This antibody Fv covers a strand-rich face of a bacterial DUF3892 domain-containing protein, where exposed aromatic side chains lie beside polar loops and the chain's N-terminus. Every structure and every verdict here is computed from models; nothing has been measured, so real binding remains unknown. The target sequence is: MADVQVTCINKRDRNSTHEGITHLGNPNSANGGWKWTRAQVIASIEAKDNTFYTMVNGNRGNIGVVDGPNGKYVRTYADGKWNDNLLALPECS

The starting design, with VH and VL each numbered sequentially from their own first residue, is: VH: EVQLVESGGGLVKPGGSLRLSCAASGFTFSNSRMSWVRQTPEKRLEWVATISPIRGKTYFPDSVQGRFTISRDNAKNSLYLQMNSLRAEDTAVYYCARYPADNPYRFLLSWGQGTTVTVSS VL: DIVMTQTPLSLSVTPGQPASISCKSSQSVEFSFGLNRLNWYLQKPGQSPQLLIYLASNRFSGVPDRFSGSGSGTDFTLKISRVEAEDVGVYYCLQNFGGRMTFGGGTKVEIK

In silico complex, binder last:
Amino acid sequence: MADVQVTCINKRDRNSTHEGITHLGNPNSANGGWKWTRAQVIASIEAKDNTFYTMVNGNRGNIGVVDGPNGKYVRTYADGKWNDNLLALPECS
Amino acid sequence: EVQLVESGGGLVKPGGSLRLSCAASGFTFSNSRMSWVRQTPEKRLEWVATISPIRGKTYFPDSVQGRFTISRDNAKNSLYLQMNSLRAEDTAVYYCARYPADNPYRFLLSWGQGTTVTVSS
Amino acid sequence: DIVMTQTPLSLSVTPGQPASISCKSSQSVEFSFGLNRLNWYLQKPGQSPQLLIYLASNRFSGVPDRFSGSGSGTDFTLKISRVEAEDVGVYYCLQNFGGRMTFGGGTKVEIK
Repeated sequence: MADVQVTCINKRDRNSTHEGITHLGNPNSANGGWKWTRAQVIASIEAKDNTFYTMVNGNRGNIGVVDGPNGKYVRTYADGKWNDNLLALPECS
Repeated sequence: EVQLVESGGGLVKPGGSLRLSCAASGFTFSNSRMSWVRQTPEKRLEWVATISPIRGKTYFPDSVQGRFTISRDNAKNSLYLQMNSLRAEDTAVYYCARYPADNPYRFLLSWGQGTTVTVSS
Repeated sequence: DIVMTQTPLSLSVTPGQPASISCKSSQSVEFSFGLNRLNWYLQKPGQSPQLLIYLASNRFSGVPDRFSGSGSGTDFTLKISRVEAEDVGVYYCLQNFGGRMTFGGGTKVEIK
């Protein structure tokens, strides 16, 4: 299981909440950039293939799967509480 | 520049032991999944062991389970393979190999030059 | 374990002509849609293996565009559009679907 930093997201539109996140990625990872769809990230988390995290203002947030009314999506959490740090990330190219 | 340099190969009799080392440089070793892969005299490639990043879990095929152990020393940027109860079929060139760090991909990115292990009477 | 079957075992190719190598797995290596954990390596004479294609179809950095990979699930192909002298060696496919890696038996490519 690898622990992977996410540094960018894409959303359906600029005002989307977490349910609107479509892609997660890191353009500057050590071995070149990556960008996965939300479904690929969810599949990886649920299979215990990887763990994903953010670093926003020095604060680590873990990325978890939420089973929402309109389907599964991802969100950051820290200290047992969901937060909005994932939405603070810049847009993936 | 990424380098992986294997050492510790040699001639050993069946039932013997060897310890292989892999010195790593040019990348963040502690974040990298690492594997040993061997190449038989028939040029077949066989996976031998994997260790996950940091103090990660270890994984082995049935052919070496219980006989081989893999370990890492992140402070020394070193990967090790302890081979016990060696058999003739363990004769091969042993490569250490790294995976991409900091991304979710699972392919062997870089391979060392290899160290030769010969098990014969 | 997932058995990888590579064909042909060897190819003798006139320079400038295309080459095609097949790799078939005994079960799907598609982890999620579009994520086929199938990789291609070339081992040139006297060298260690080097990565050509990852995730079935992505050329690794520095690999010439005459190399291309395709396929999904259980059936994969590596193509070389115009074989050059430097392409000589043994080609291997590798699956890493669940961390228990297995390799194809190799395809030796030679120049006529």

In the starting model, CDR-H3 of VH does most of the work. N103, P104 and Y105 lie against the target's W34 and W36, P104 also touches F52, L109 contacts N31, and R106 forms a salt bridge with D49. From VL, CDR-L1 places F31 over A43, S44, A47 and D49, and L35 against W36 and Q40. F33 makes a backbone H-bond to Q40, and R37 pairs with D49.

Trial 1 makes VH A101T/L109P, both in CDR-H3. The mutations are predicted to impair binding, so the starting design remains the current lead. A101 has no steady contact to lose, but L109 rests on the target's N31, and the variant has no confidently placed interface. Proline's rigidity may disturb the loop, though the pair can't be separated.

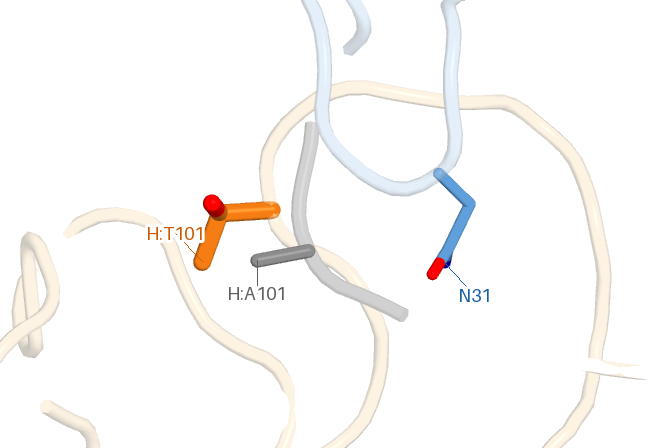
Close-up of VH A101T near the target's N31, with the old side chain in gray, the new one in orange and the target in blue. Each close-up shows one of several predicted models, with close polar atoms joined by dashes; the description keeps to bonds found in a majority of the models.

Trial 2 makes VH D102N/Y105N, again in CDR-H3. The modelled interaction gets much stronger, and the pair becomes the current lead. D102 only grazes the target's V4, S29, A30 and W34, whereas the N102 side chain H-bonds to the backbone of Q5 and its own backbone H-bonds to W34. Y105 gives up its packing on W34, but N105 still packs on W36 and adds an H-bond to it. VL F33 also gains packing on A39, Q40 and A43. Losing a negative charge while keeping polarity plausibly suits this spot, but neither mutation is tested alone.

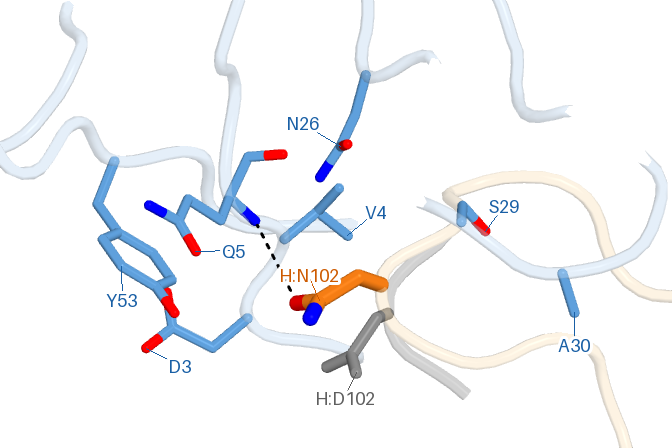
Close-up of VH D102N among the target's V4, Q5, S29 and A30.

Trial 3 makes VH Y59I in CDR-H2 and F107Y in CDR-H3. The predicted effect is roughly neutral, and the current lead stays. Y59 loses its side-chain H-bond to the backbone of the target's M1, and I59 finds no steady contact instead. Y107 makes only slight contact with N31. That H-bond may therefore count for little in the prediction.

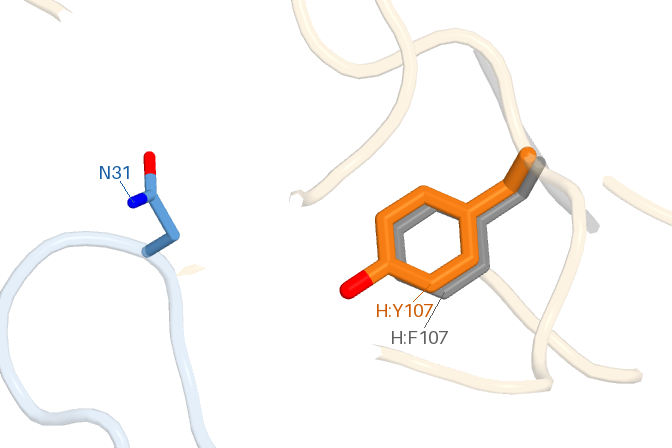
Close-up of VH F107Y beside the target's N31.

Trial 4 makes VH P104D and VL R37P. It ranks far lower, and neither mutation is kept. P104 sits against the target's V4, W34, W36 and F52, while R37 holds a salt bridge with D49; the variant yields no reliable pose for either replacement. A charged side chain probably fits poorly among those nonpolar residues, and proline cannot replace arginine's charge, so both changes may contribute.

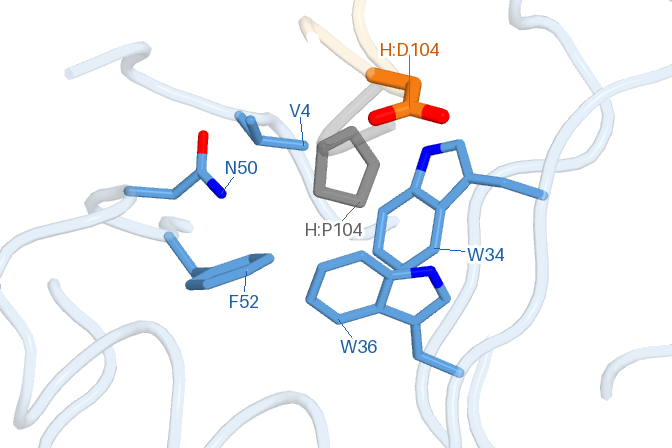
Close-up of VH P104D, laid onto the earlier design's pose, near the target's V4, W34, W36 and F52.

Trial 5 makes VH N103R/P104M. The modelled interaction gets much weaker, leaving the current lead in place. N103 H-bonds to the target's S29 and packs on W34, next to P104 in its aromatic setting. Neither new side chain is placed with confidence. Methionine is nonpolar too, so greasiness alone doesn't seem to rescue position 104, although the bulky, charged R103 may share the blame.

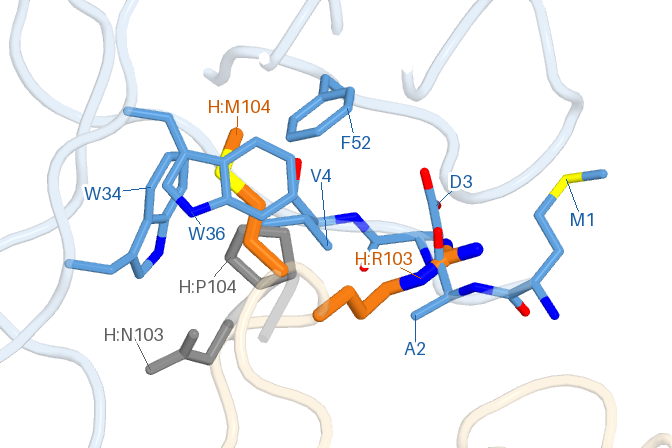
Close-up of VH N103R/P104M, laid onto the earlier design's pose, near the target's V4, W34, W36 and F52.

Trial 6 makes VH A101T/L109H. It ranks level with the current lead, which is retained. A101's backbone H-bond to the target's S29 gives way to an H-bond from T101 to N31, and H109 still packs on N31 as L109 does. In VL, F33 loses its contacts with A39, Q40 and A43, while S32 gains packing on Q40. These gains and losses may simply offset one another.

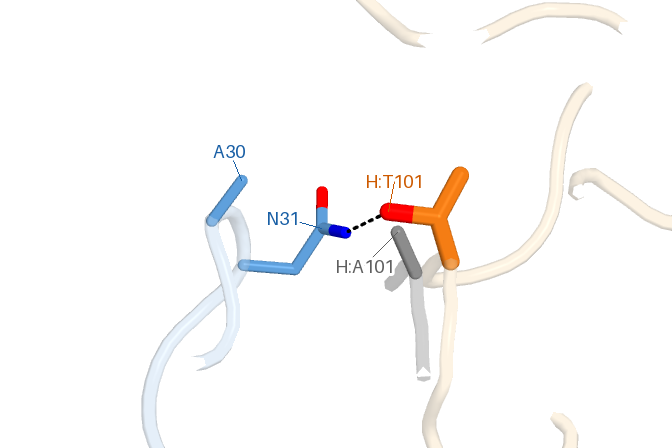
Close-up of VH A101T near the target's A30 and N31.

Trial 7 makes VH A101M in CDR-H3 and VL G98R in CDR-L3. The pair is predicted to improve binding and joins the current lead. The backbone H-bond at position 101 moves from the target's S29 to N31, P100 packs on N31, and N102 now packs on Q5. N103 gains a side-chain H-bond to the backbone of N31. The cost is R106's salt bridge with D49 and some VL F31 packing. Position 98 of VL has no steady contact before or after, so any contribution from it is unexplained by the contacts.

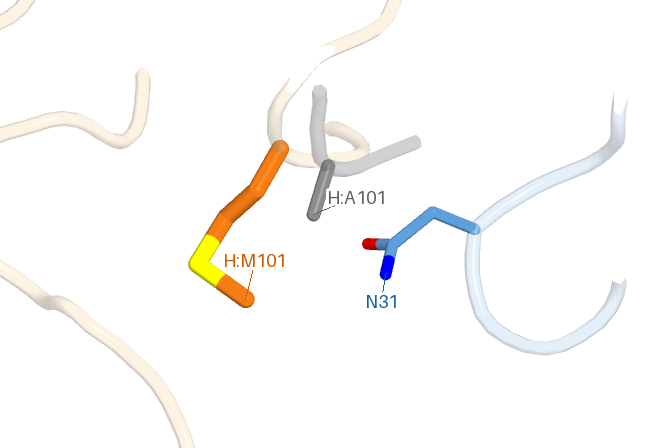
Close-up of VH A101M beside the target's N31.

Trial 8 makes VH N102F/L109V. The predicted effect is strongly negative, and the current lead holds. N102 reaches the target's Q5 with both packing and a side-chain H-bond, and its backbone H-bonds to W34; L109 packs on N31. With the mutations, the model loses confidence in the interface. Phenylalanine's side chain cannot form the H-bond that asparagine supplies, a likely part of the loss.

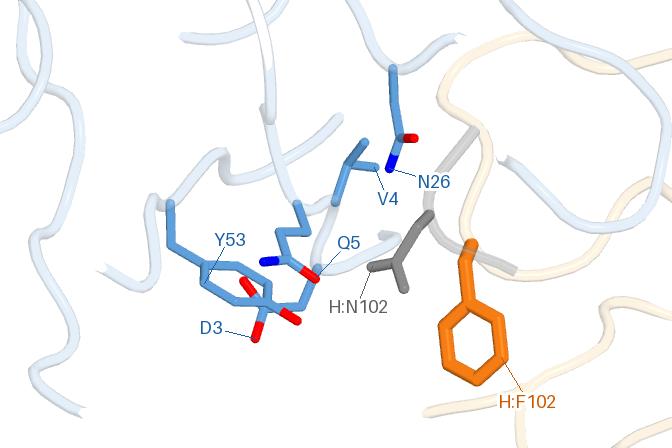
Close-up of VH N102F near the target's D3, V4, Q5 and N26.

Trial 9 makes VH P104T and VL S61Q. This combination is predicted to impair binding severely, and it is dropped. P104 packs on the target's W34, W36 and F52, and S61 in CDR-L2 packs on S29, but no dependable placement emerges for T104 or Q61. Threonine is more polar than proline, which may suit the aromatic surroundings less well.

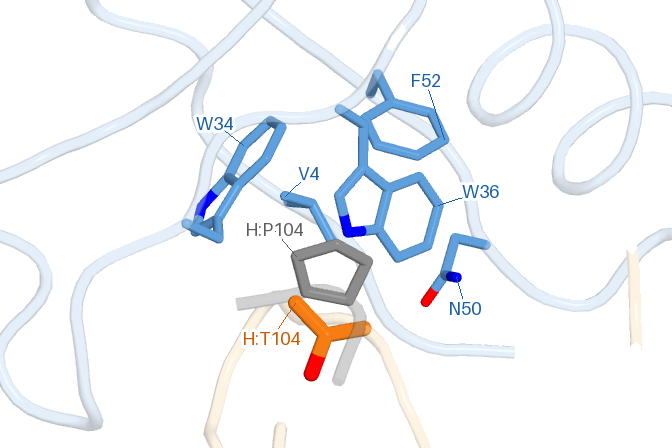
Close-up of VH P104T near the target's V4, W34, W36 and F52.

Trial 10 makes VH R98H and VL Y54H, the latter in the framework. The variant ranks lower, so the current lead is unchanged. R98 merely skims the target's A30 and N31, and H98 has no steady contact. Y54 packs on G32 and H-bonds through its side chain to the backbone of G33; H54 keeps only a light touch on G32. Histidine's smaller side chain may reach less well. R106 regains its salt bridge with D49, yet the prediction still falls.

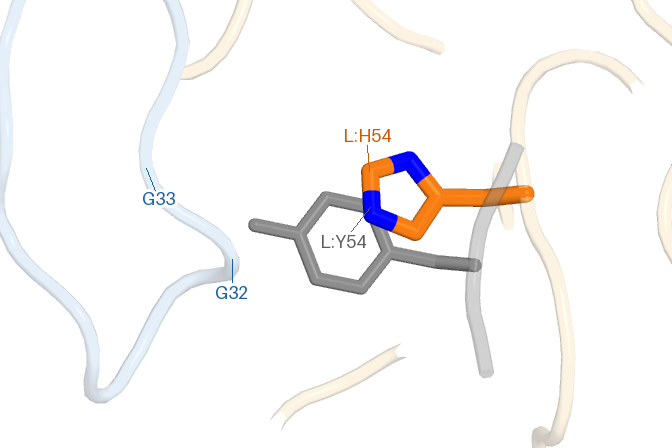
Close-up of VL Y54H beside the target's G32 and G33.

Trial 11 makes VH P53D in CDR-H2 and VL L35W in CDR-L1. The modelled interaction gets weaker, and neither mutation is carried forward. P53 packs on the target's A2, while D53 makes only loose contact with M1 and A2. W35 keeps L35's packing on W36 and Q40 and even adds an H-bond to Q40. The local contacts thus point towards the charged D53 as the poorer fit, without proving it.

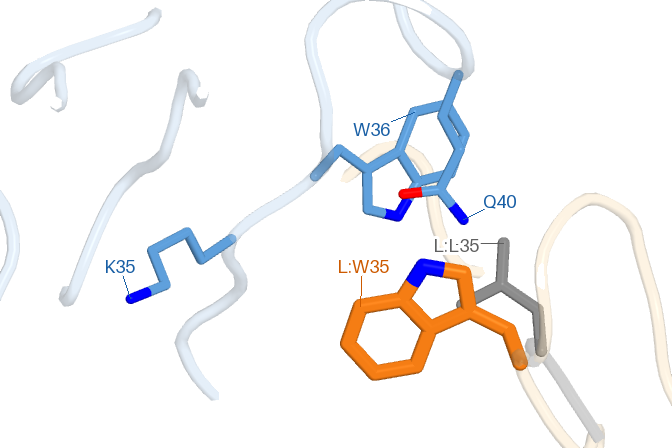
Close-up of VL L35W near the target's K35, W36 and Q40.

Trial 12 makes VH N102T/N105P. It ranks far lower, and the current lead survives. N102 contacts the target's Q5 and W34, and N105 H-bonds to W36 while packing on it; in the variant, neither position settles into a trustworthy pose. Both mutations remove a side-chain amide, and proline has no side-chain H-bonding group at all, which may explain part of the drop.

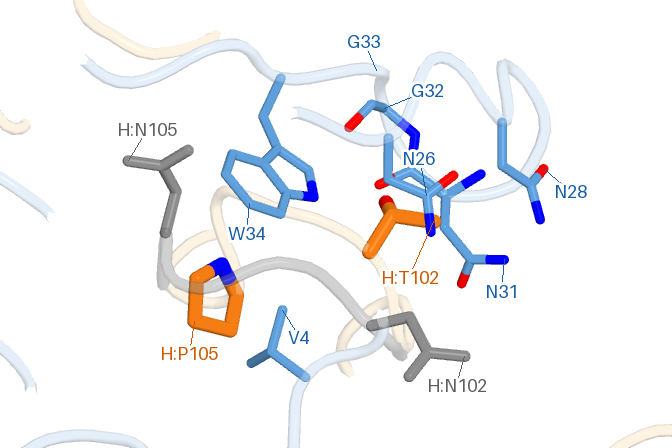
Close-up of VH N102T/N105P, laid onto the earlier design's pose, near the target's V4, N31, G32 and W34.

Trial 13 makes VH P53M and VL L35V. Predicted binding is about the same, and the current lead stays as it is. M53 still packs on the target's A2, consistent with a nonpolar side chain being tolerated there. V35 is smaller and retains only slight contact with Q40, and N105 loses its H-bond to W36. Why those losses cost so little is not clear from the contacts.

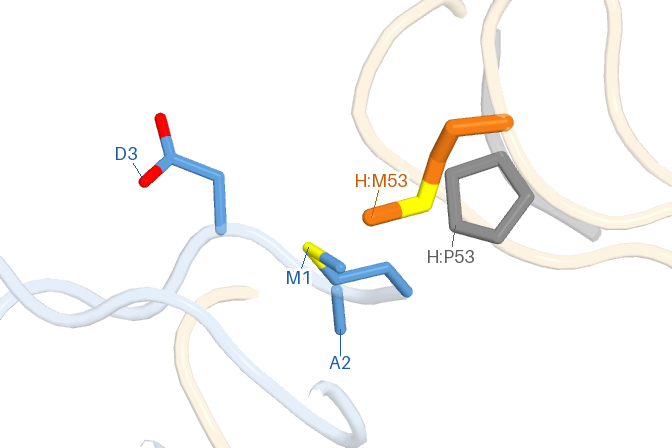
Close-up of VH P53M near the target's M1, A2 and D3.

Trial 14 makes VH M101F and VL S32K. The predicted effect is negative, and both mutations are discarded. F101 packs on the target's N31 but gives up M101's backbone H-bond to it, and K32 packs on A43. R106 and VL R37 both gain salt bridges with D49, while N103, Y54 and S61 lose contacts with N31, G32 and S29 respectively. The added charge pairing apparently doesn't compensate for the loosened loop contacts.

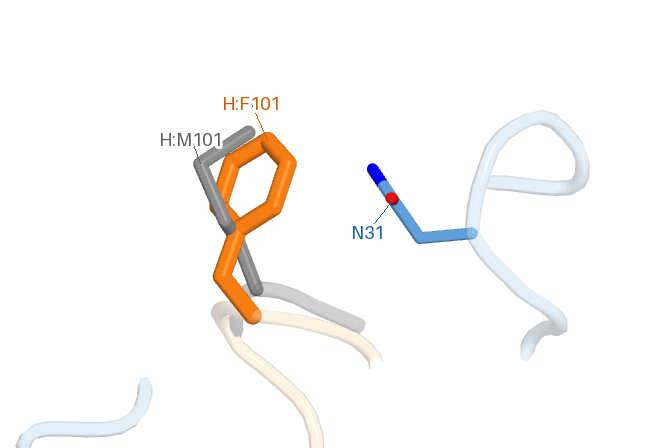
Close-up of VH M101F beside the target's N31.

Trial 15 makes VH N31G/R33H, both in CDR-H1. The pair ranks higher and becomes part of the current lead. N31 loses its side-chain H-bond to the backbone of the target's D3, and G31 has no steady contact. H33, however, packs on A2, where R33 only brushed M1. Nearby, P53 gains packing on M1, and I54 forms a backbone-to-backbone H-bond with M1. Swapping a long, charged side chain for a compact ring may allow this closer fit, though G31 could also help.

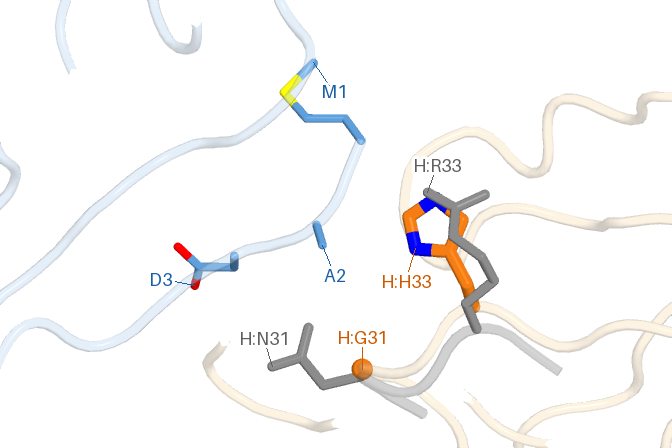
Close-up of VH N31G/R33H near the target's M1, A2 and D3.

Trial 16 makes VH N102S/N103D. The variant is predicted to bind less well, and the current lead remains. S102 keeps the backbone H-bond to the target's W34 but loses both contacts with Q5. D103 still packs on W34, yet its side chain no longer H-bonds to the backbones of N31 and G32. P53 and I54 also lose contacts at the N-terminus. Serine's shorter side chain and aspartate's charge are both plausible culprits.

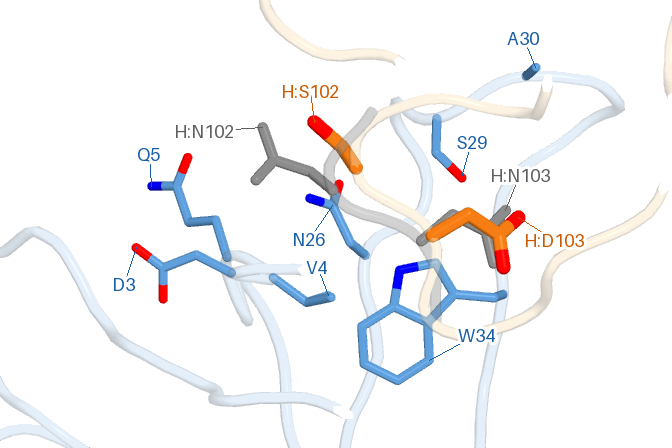
Close-up of VH N102S/N103D near the target's Q5, S29, A30 and W34.

Trial 17 makes VH P53G/F107Y. The modelled interaction gets much weaker, and neither mutation is adopted. P53 packs on the target's M1 and A2; G53, with no side chain to offer, has no steady contact. The pose shifts, and I54 loses its hold on M1 and A2. Y107 touches the target as lightly as F107 does. Since F107Y is also present in the neutral trial 3, suspicion falls on P53G, though the background differs.

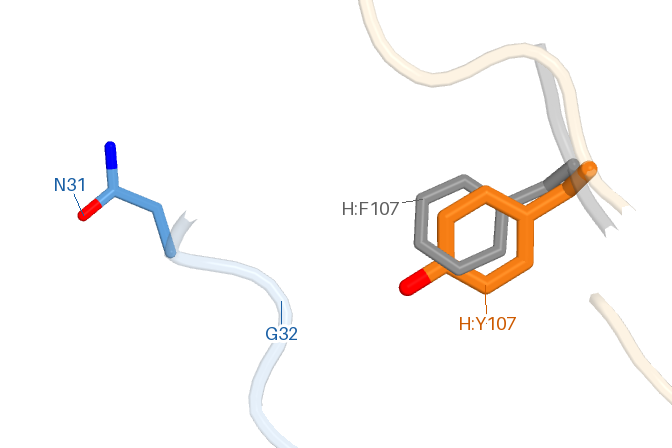
Close-up of VH F107Y near the target's N31 and G32.

The best design is therefore the one reached in trial 15, carrying VH N31G/R33H/A101M/D102N/Y105N and VL G98R. It ranks far above the start, with a confidently predicted interface: VH: EVQLVESGGGLVKPGGSLRLSCAASGFTFSGSHMSWVRQTPEKRLEWVATISPIRGKTYFPDSVQGRFTISRDNAKNSLYLQMNSLRAEDTAVYYCARYPMNNPNRFLLSWGQGTTVTVSS VL: DIVMTQTPLSLSVTPGQPASISCKSSQSVEFSFGLNRLNWYLQKPGQSPQLLIYLASNRFSGVPDRFSGSGSGTDFTLKISRVEAEDVGVYYCLQNFRGRMTFGGGTKVEIK

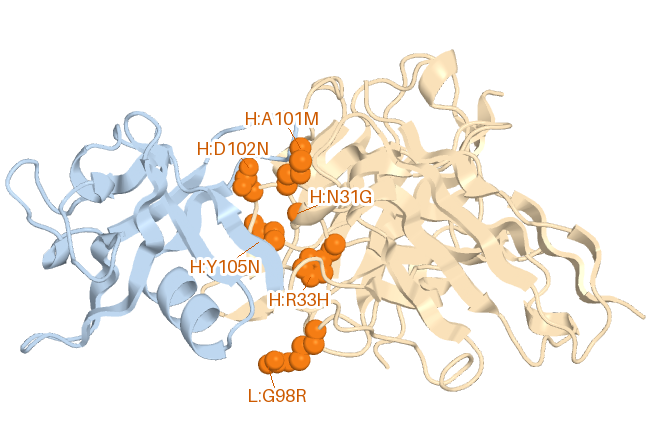
The whole final complex, with the target in pale blue, the binder in pale orange and the side chains that differ from the start as orange spheres.

For this target, the predictions favor a CDR-H3 that joins nonpolar packing to precise polar contacts. P104 belongs against V4, W34, W36 and F52: aspartate, methionine and threonine all fare far worse there, though always alongside another mutation. Asparagine is favored at 102, where its side chain reaches Q5, and at 105, where it meets W36. N103 adds H-bonds to the loop at N31 and G32. At 101, methionine does better than phenylalanine, again in mixed company.

Around M1 and A2, the predictions favor a compact H33 and a nonpolar side chain at 53, with proline or methionine preferable to aspartate or glycine. From VL, Y54 is worth keeping against G32 and G33, while L35 seems more tolerant. The things to avoid are charge or lost bulk beside the N-terminus, and substitutions that cost CDR-H3 its asparagine contacts. A salt bridge to D49 is no sure sign of progress either: R106 loses one in a better design and regains one in several worse ones.